# Side-chain swaps in a nanobody against a Spiroplasma BspA family protein

The target is a BspA family leucine-rich repeat surface protein from Spiroplasma, possibly a single domain of it: MPKTIKEVPDKLPSEITSLNFMFLGASQFNQDLSTWDVSRVEDMVGTFANTLAFNQDISKWDSSKVVDMGYMFYKASLFNKDLSKWNVNEVLWHGWFAKNSEFENDPNKWPKFKN

The starting nanobody, numbered sequentially along its chain: QVQLVESGGGLVQAGGSLRLSCAASGFISIYSTSYWYRQAPGKEREWVAAILPGLGVIEYADSVKGRFTISRDNAKNTVYLQMNSLKPEDTAVYYCYVSGRHGYWGQGTQVTVSA

A model of the two together, with the target as the first chain:
């Protein structure tokens, strides 16, 4: 079984192009990730799915190369920051983006997905 | 380092079936998410199906549910798309994409469905 992530470096290694399920089920994780350079990331599927404590402002993340955001905040208990200015022009799939989460209640804060 | 090669495309009459394969030449974690996308002439690339090991689920676009089946053979390092009851609107280049710490796109395989 993978262990729930508790702590991460303050910089994302430049070779990482996927945050696929990176914080799945993280119960205590709530570090500031604003210093992460995600400009090379293509996949954010399930990144914060089932998180219990995470609610850090990631609105400045450069999401311009992300192709997938399905399940990104699925069952995320607390997250509710404004992501409406994210560049999601390349996103091809965002199914269940915030299903069963606190973020589901504030769709005006979601990225402005094309369809 | 990893290359994905799709095969199994071709010309088929409406109502027919095809099985696409996507073989990886290199290490792919069994926890990586595997996807199929397609792009018809003059249209944006669209998502078709995904295997999401992080949630233990498989998802399909509404347009292909009940007709297409995605699967993965970890021993052969291969992702499949079984396409049944094909329609002319399924005509497209089909791409596989596999994502874990890194994302890899295949070069695509043409599927043409004639009336």
């Amino acid at each position: 079984m993978p262990k729930t992530i508790k702590e991460v470096p303050d910089k994302l290694p430049s070779e990482i192009t996927s945050l696929n399920f990176m914080f799945l089920g993280a119960s205590q994780f709530n570090q500031d990730l604003s210093t992460w350079d995600v400009s090379r990331v293509e996949d954010m599927v399930g990144t914060f799915a089932n998180t219990l404590a995470f609610n850090q402002d990631i609105s400045k993340w450069d999401s311009s190369k992300v192709v997938d955001m399905g399940y990104m905040f699925y069952k995320a208990s607390l997250f509710n920051k404004d992501l409406s200015k994210w560049n999601v022009n390349e996103v091809l799939w965002h199914g269940w983006f915030a299903k069963n989460s606190e973020f589901e209640n504030d769709p005006n804060k979601w990225p402005k997905f094309k369809n | 380092q990893v290359q994905l090669v799709e095969s199994g495309g071709g010309l088929v009459q409406a109502g027919g079936s095809l099985r696409l394969s996507c073989a990886a030449s290199g290490f792919i974690s069994i926890y990586s998410t595997s996807y199929w996308y397609r792009q018809a002439p003059g249209k944006e690339r669209e998502w078709v199906a995904a295997i999401l090991p992080g949630l233990g689920v498989i998802e399909y676009a509404d347009s292909v549910k009940g007709r297409f089946t995605i699967s993965r053979d970890n021993a052969k390092n291969t992702v499949y798309l079984q396409m049944n009851s094909l329609k002319p609107e399924d005509t497209a280049v089909y791409y596989c994409y596999v994502s874990g710490r890194h994302g890899y796109w295949g070069q695509g395989t043409q599927v043409t469905v004639s009336a």

All structures here are computed, and the effect of each swap is inferred from those predictions rather than measured.

Trial 1. The nanobody takes Tyr35→Val in CDR1 and Tyr97→Leu in CDR3. Tyr35 hydrogen-bonds to target Asp43 and rests against Val45, Asp68 and Trp93, while Tyr97 only grazes target Glu42, Asp43 and Asp68. The pair is predicted to destabilize the complex severely, leaving no reliable binding geometry. Valine lacks tyrosine's reach and hydroxyl, a plausible cause, though the two swaps cannot be separated.

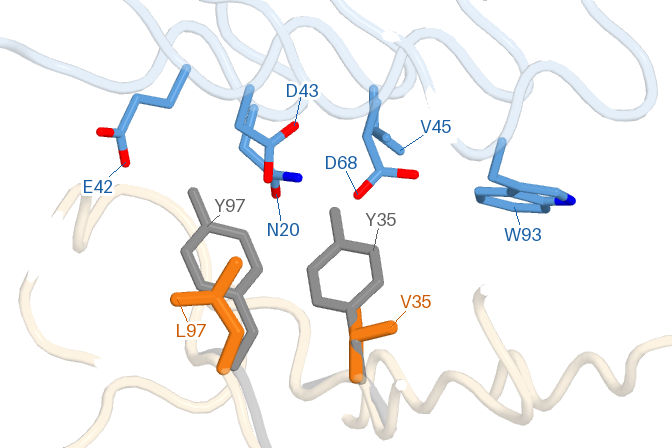
Tyr35→Val and Tyr97→Leu overlaid on the earlier pose near target Asp43, Asp68 and Trp93, with old side chains gray, new ones orange and target residues blue. Only one of the repeated predictions is pictured each time, with dashes for its possible hydrogen bonds; the description keeps to bonds found in a majority of the models.

Trial 2. Glu59→Val changes a CDR2 residue that hydrogen-bonds to target Tyr71 and lies against both Tyr71 and Trp93. The predicted effect is strongly negative, and the nanobody's placement becomes uncertain. A short, nonpolar side chain cannot accept that hydrogen bond, which may explain the loss.

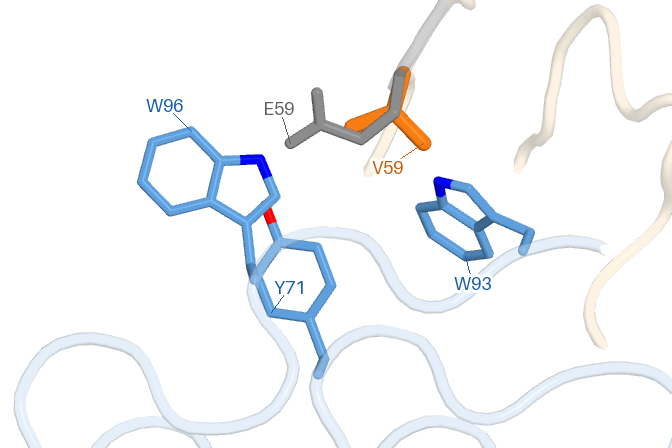
Glu59→Val overlaid on the earlier pose, beside target Tyr71, Trp93 and Trp96.

Trial 3. Glu59→Phe puts an aromatic ring at the same position, next to target Tyr71 and Trp93. This variant is predicted to bind far more weakly, with no dependable pose. Since small and large hydrophobic residues both fare badly, these target rings probably favor a polar partner here.

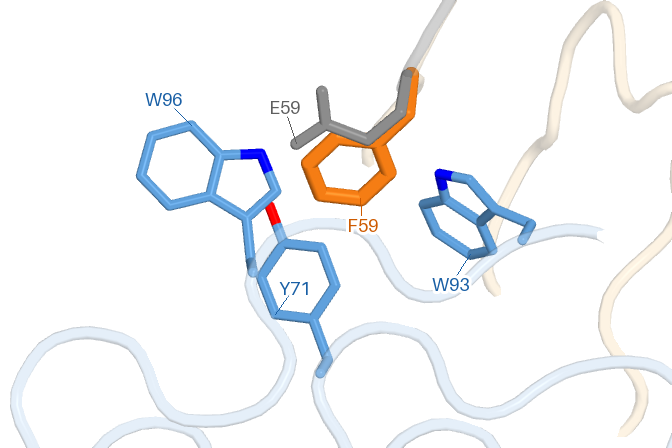
Phe59 in place of Glu59 on the earlier pose, with target Tyr71, Trp93 and Trp96.

Trial 4. In CDR3, Ser99→Asn replaces a residue that hydrogen-bonds to target Ser18 and Asp43 and fits against the latter. The swap is predicted to impair binding greatly, and no trustworthy arrangement emerges. Asparagine can also form hydrogen bonds, but its amide may be too bulky for the space.

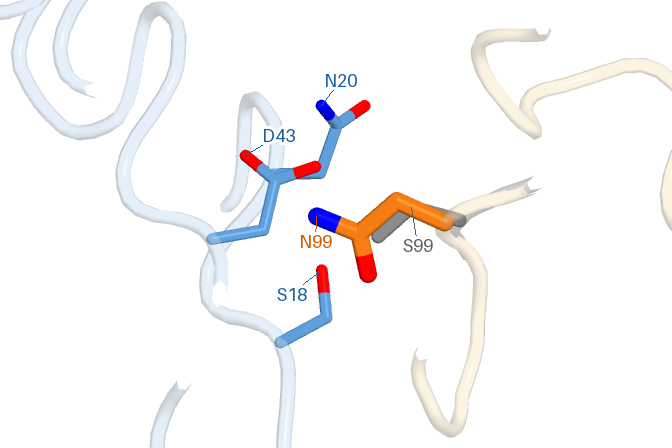
Ser99→Asn overlaid on the earlier pose, near target Ser18, Asn20 and Asp43.

Trial 5. Leu55→Arg alters a CDR2 side chain nestled against target Phe21, Tyr71 and Tyr74. It is predicted to destabilize the complex sharply, leaving the docking unresolved. A long, charged side chain is probably a poor substitute for compact leucine on this aromatic patch.

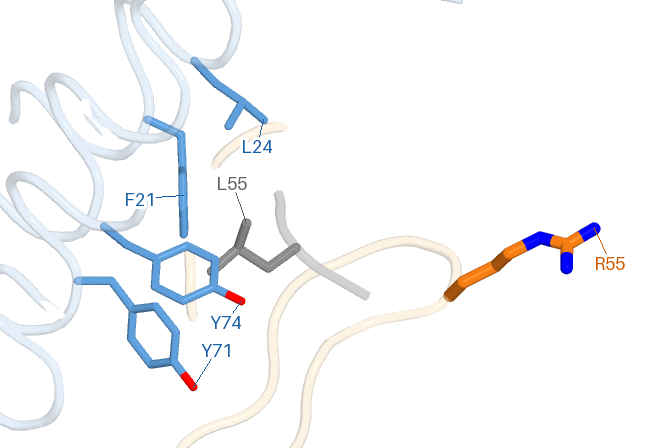
Leu55→Arg on the earlier pose, among target Phe21, Leu24, Tyr71 and Tyr74.

Trial 6. Tyr35→Asn, made alone, exchanges the residue that bonds to target Asp43 and covers Val45, Asp68 and Trp93. Predicted binding is much weaker, and the model cannot place the nanobody with confidence. Polarity alone seems insufficient, as asparagine offers neither the length nor the broad face of tyrosine.

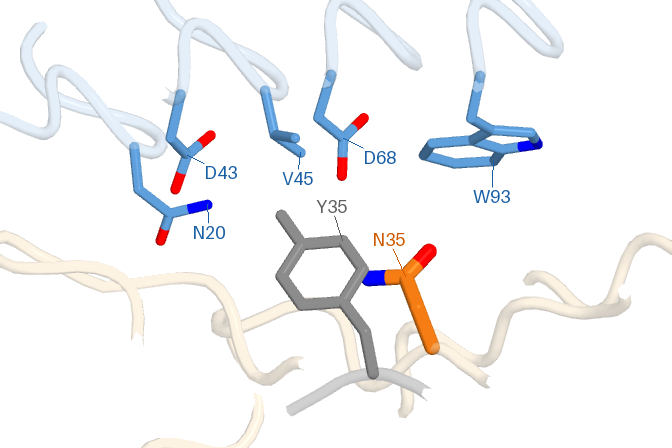
Tyr35→Asn with target Asn20, Asp43, Val45, Asp68 and Trp93.

Trial 7. Gly54→Glu adds a side chain in CDR2, where glycine just brushes target Phe21 and Leu24. The swap is predicted to improve binding, and this design becomes the incumbent. Glu54 now leans on target Phe21. Elsewhere, nanobody Val57 meets target Tyr71, Leu55 loses target Tyr74, and Ser99 shifts its packing from target Asp43 to Asn20. The gain may come from the added contact or from this wider resettling.

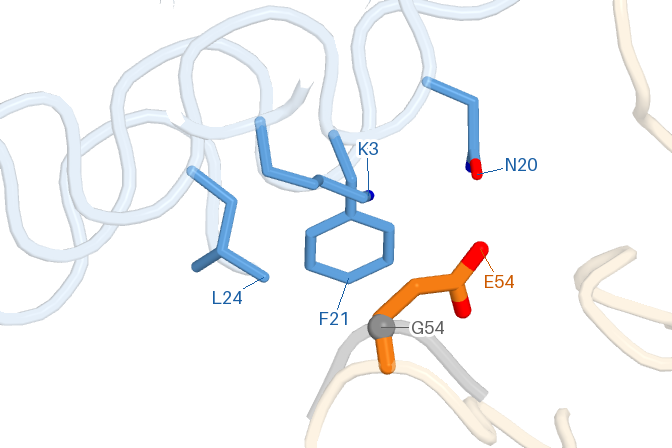
Gly54→Glu near target Lys3, Asn20, Phe21 and Leu24.

Trial 8. Glu54→Phe replaces the new glutamate lying against target Phe21. Relative to the incumbent, the predicted effect is heavily negative, with no credible pose. Filling space is apparently not enough: the position may accommodate glycine or a flexible polar chain but not a rigid ring.

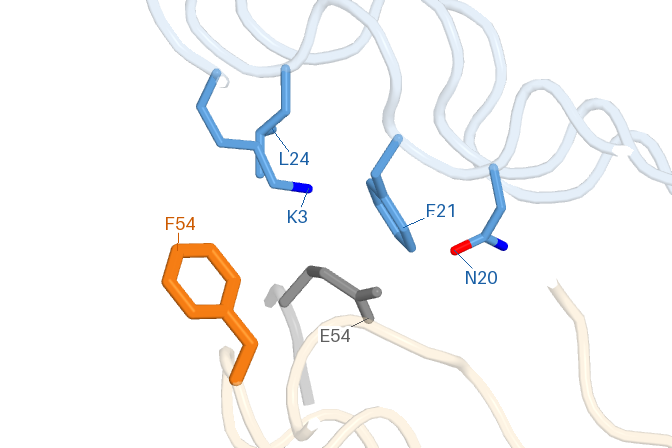
Glu54→Phe overlaid on the earlier pose, near target Lys3, Phe21 and Leu24.

Trial 9. Ser99→Asn returns, now in the Glu54 design, where the serine bonds to target Ser18 and Asp43 and touches Asn20. Again the variant is predicted to bind far more weakly, and its position is uncertain. The repeat suggests a local constraint that the CDR2 change does not relieve.

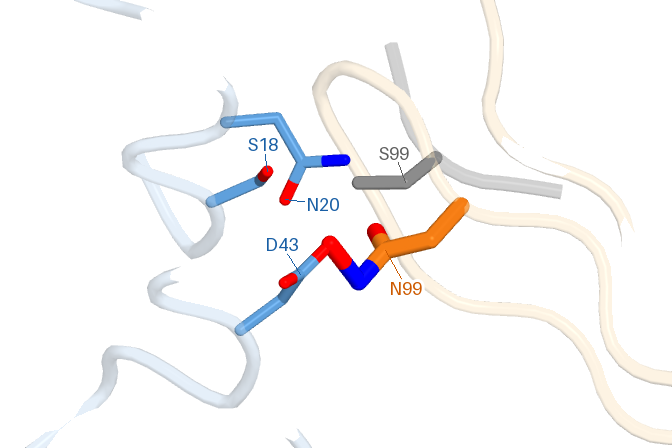
Ser99→Asn beside target Ser18, Asn20 and Asp43.

Trial 10. Leu55→Phe enlarges a residue that contacts target Phe21 and Tyr71 in the incumbent. The swap is predicted to impair binding. Phe55 keeps both partners and also reaches target Leu24, Ala49 and Tyr74, but nanobody Val57 loses target Tyr71, and Ser99 packs against target Asp43 instead of Asn20. The ring may undo the resettling of trial 7, so a broader local contact need not help overall.

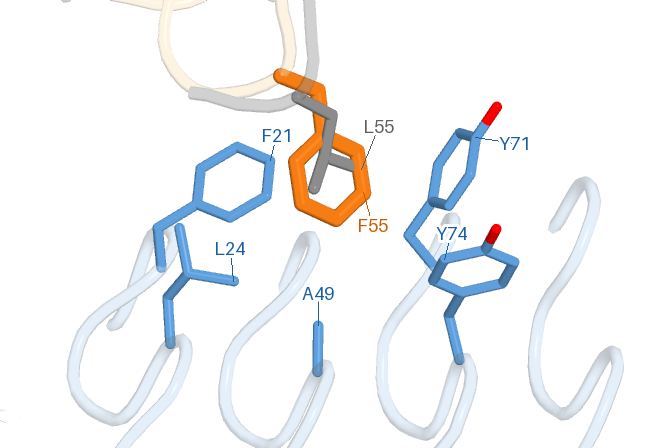
Leu55→Phe among target Phe21, Leu24, Ala49, Tyr71 and Tyr74.

Trial 11. Ser99→Thr and Gly103→Tyr arrive together in CDR3. Ser99 bonds to target Ser18 and Asp43, and the Gly103 backbone bonds to target Thr17. The combination is predicted to destabilize the complex greatly. Thr99 keeps the Asp43 bond and Asn20 contact but loses Ser18. Tyr103 trades Thr17 for a backbone bond to target Glu42, touches Val67 and bonds to Asp68. Nanobody His102 also loses its bond to the target Glu15 backbone. The loop appears to be pulled away from target Glu15 to Ser18, though either swap could be responsible.

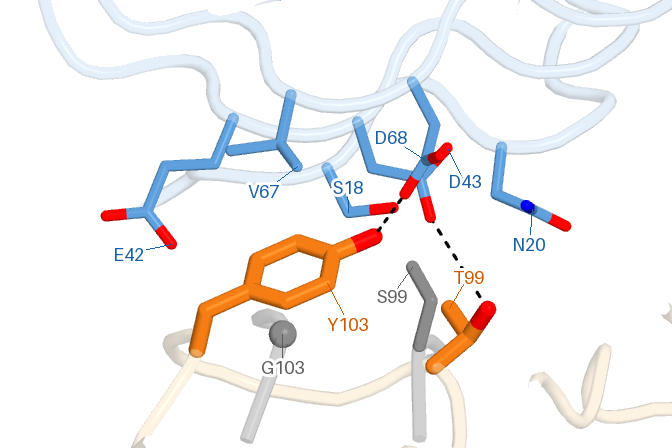
Ser99→Thr and Gly103→Tyr with target Ser18, Glu42, Asp43, Val67 and Asp68.

Trial 12. Ser99→Arg places a positive charge where serine links target Ser18 and Asp43. The predicted effect is strongly negative, and no well-defined complex results. Arginine could in principle pair with aspartate, but like every replacement tried here it is larger than serine, which points to crowding.

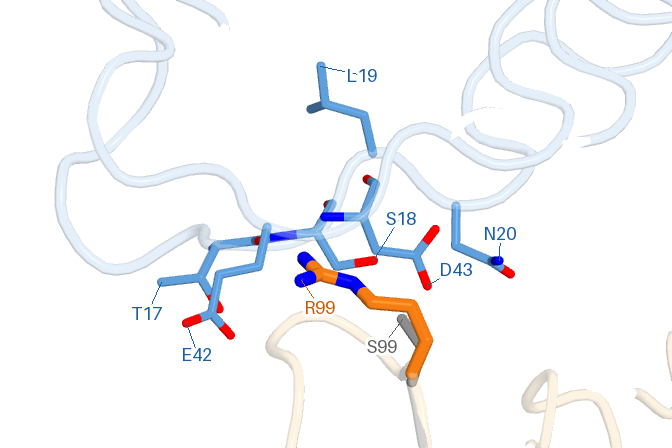
Ser99→Arg on the earlier pose, near target Ser18, Asn20, Glu42 and Asp43.

Trial 13. CDR2 receives Leu52→Met and Glu59→Asn. Leu52 sits against target Phe21, Tyr71 and Trp93, and Glu59 touches the last two while bonding to Tyr71. The variant is predicted to bind much more weakly, without a settled pose. Asparagine may be too short to keep that bond, in line with the earlier sensitivity of position 59, but methionine's share is unknown.

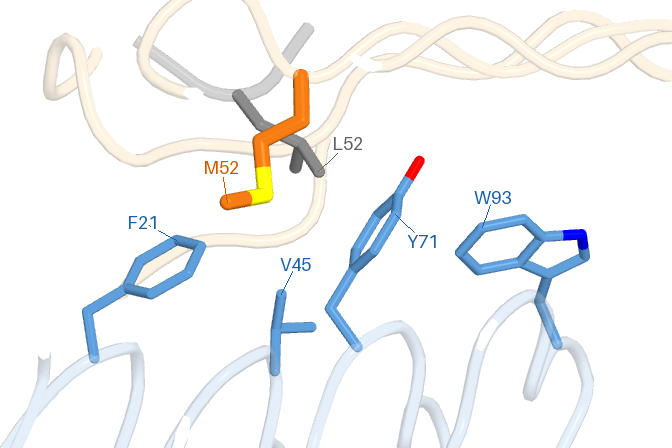
Leu52→Met beside target Phe21, Val45, Tyr71 and Trp93.

Trial 14. Tyr35→His offers a smaller polar ring in place of the one that bonds to target Asp43 and contacts Val45, Asp68 and Trp93. This is predicted to impair binding severely, and the docking is unreliable. As with valine and asparagine, the likely shortcoming is an inability to cover that surface while reaching Asp43.

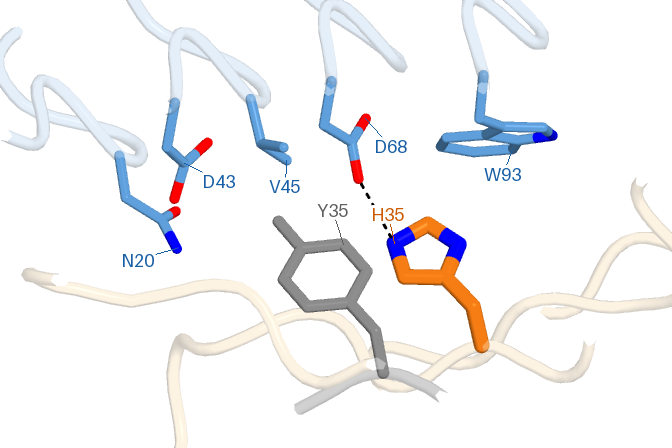
Tyr35→His with target Asn20, Asp43, Val45, Asp68 and Trp93.

Trial 15. Leu52→Phe in CDR2 accompanies His102→Phe in CDR3. Leu52 contacts target Phe21, Tyr71 and Trp93, while His102 rests on target Glu15 and bonds to its backbone. Together they are predicted to stabilize the complex, and both join Glu54 in the new incumbent. Phe52 keeps leucine's partners and adds target Val45. Phe102 gives up the hydrogen bond but lies against target Glu15 and Ile16. Nanobody Arg101 gains a backbone-to-backbone bond with target Ser18, while Glu59 stops packing against target Tyr71. Fuller hydrophobic contact is a reasonable explanation, but neither swap can be credited alone.

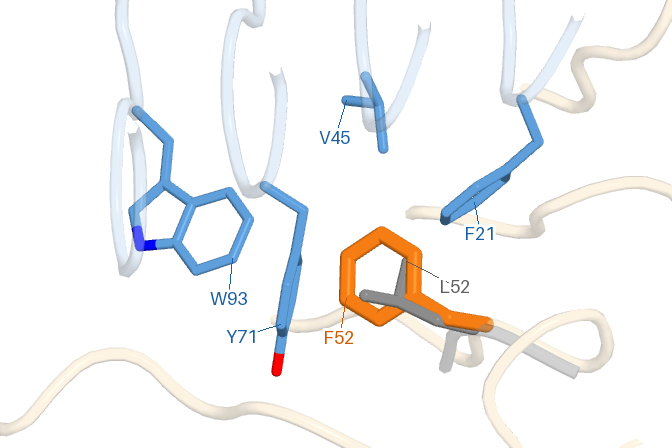
Leu52→Phe among target Phe21, Val45, Tyr71 and Trp93.

Trial 16. Gly100→Arg changes a CDR3 residue whose backbone bonds to target Ser18. The variant is predicted to bind more tightly and takes over as the incumbent. The backbone bond persists, and nanobody Glu59 regains its packing against target Tyr71. Arg100 itself acquires no new partner, so the contacts do not clearly explain the gain.

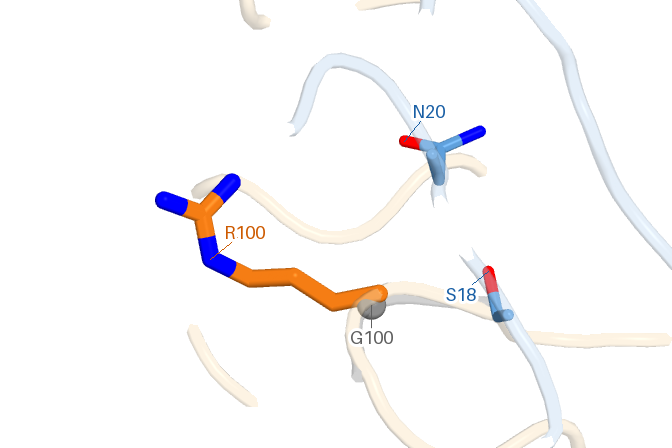
Gly100→Arg beside target Ser18 and Asn20.

The best design overall carries Leu52→Phe, Gly54→Glu, Gly100→Arg and His102→Phe. Its interface is modelled with confidence, and it is predicted to bind far more tightly than the starting nanobody.

Its sequence is: QVQLVESGGGLVQAGGSLRLSCAASGFISIYSTSYWYRQAPGKEREWVAAIFPELGVIEYADSVKGRFTISRDNAKNTVYLQMNSLKPEDTAVYYCYVSRRFGYWGQGTQVTVSA

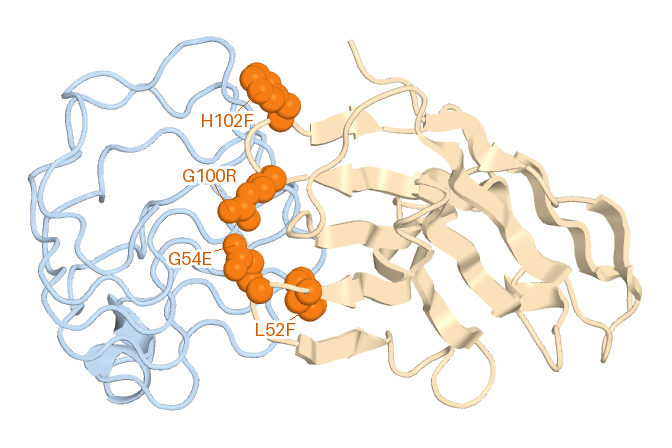
The whole final complex, with the target pale blue, the nanobody pale orange and the side chains that differ from the start as orange spheres.

For this target, the predictions favor keeping three polar nanobody anchors: Tyr35, whose long ring covers target Val45 and bonds to Asp43; Glu59, which bonds to target Tyr71 and finally also Trp96; and small Ser99, between target Ser18 and Asp43. Nanobody framework residues Tyr37, Arg45 and Trp47 contact target Leu92, and Glu44 forms a salt bridge with target Lys114, although none of these was varied.

Around target Phe21, Tyr71 and Trp93, the predictions favor a nanobody with compact leucine at 55, flexible glutamate at 54 and phenylalanine at 52. That last choice was tested only alongside Phe102, which covers target Glu15 and Ile16. They also favor a CDR3 whose backbone stays bonded to target Thr17 and Ser18, with arginine at 100. The nanobody swaps to avoid are shorter residues at 35, larger ones at 99, hydrophobic ones at 59, phenylalanine at 54 or 55, and arginine at 55.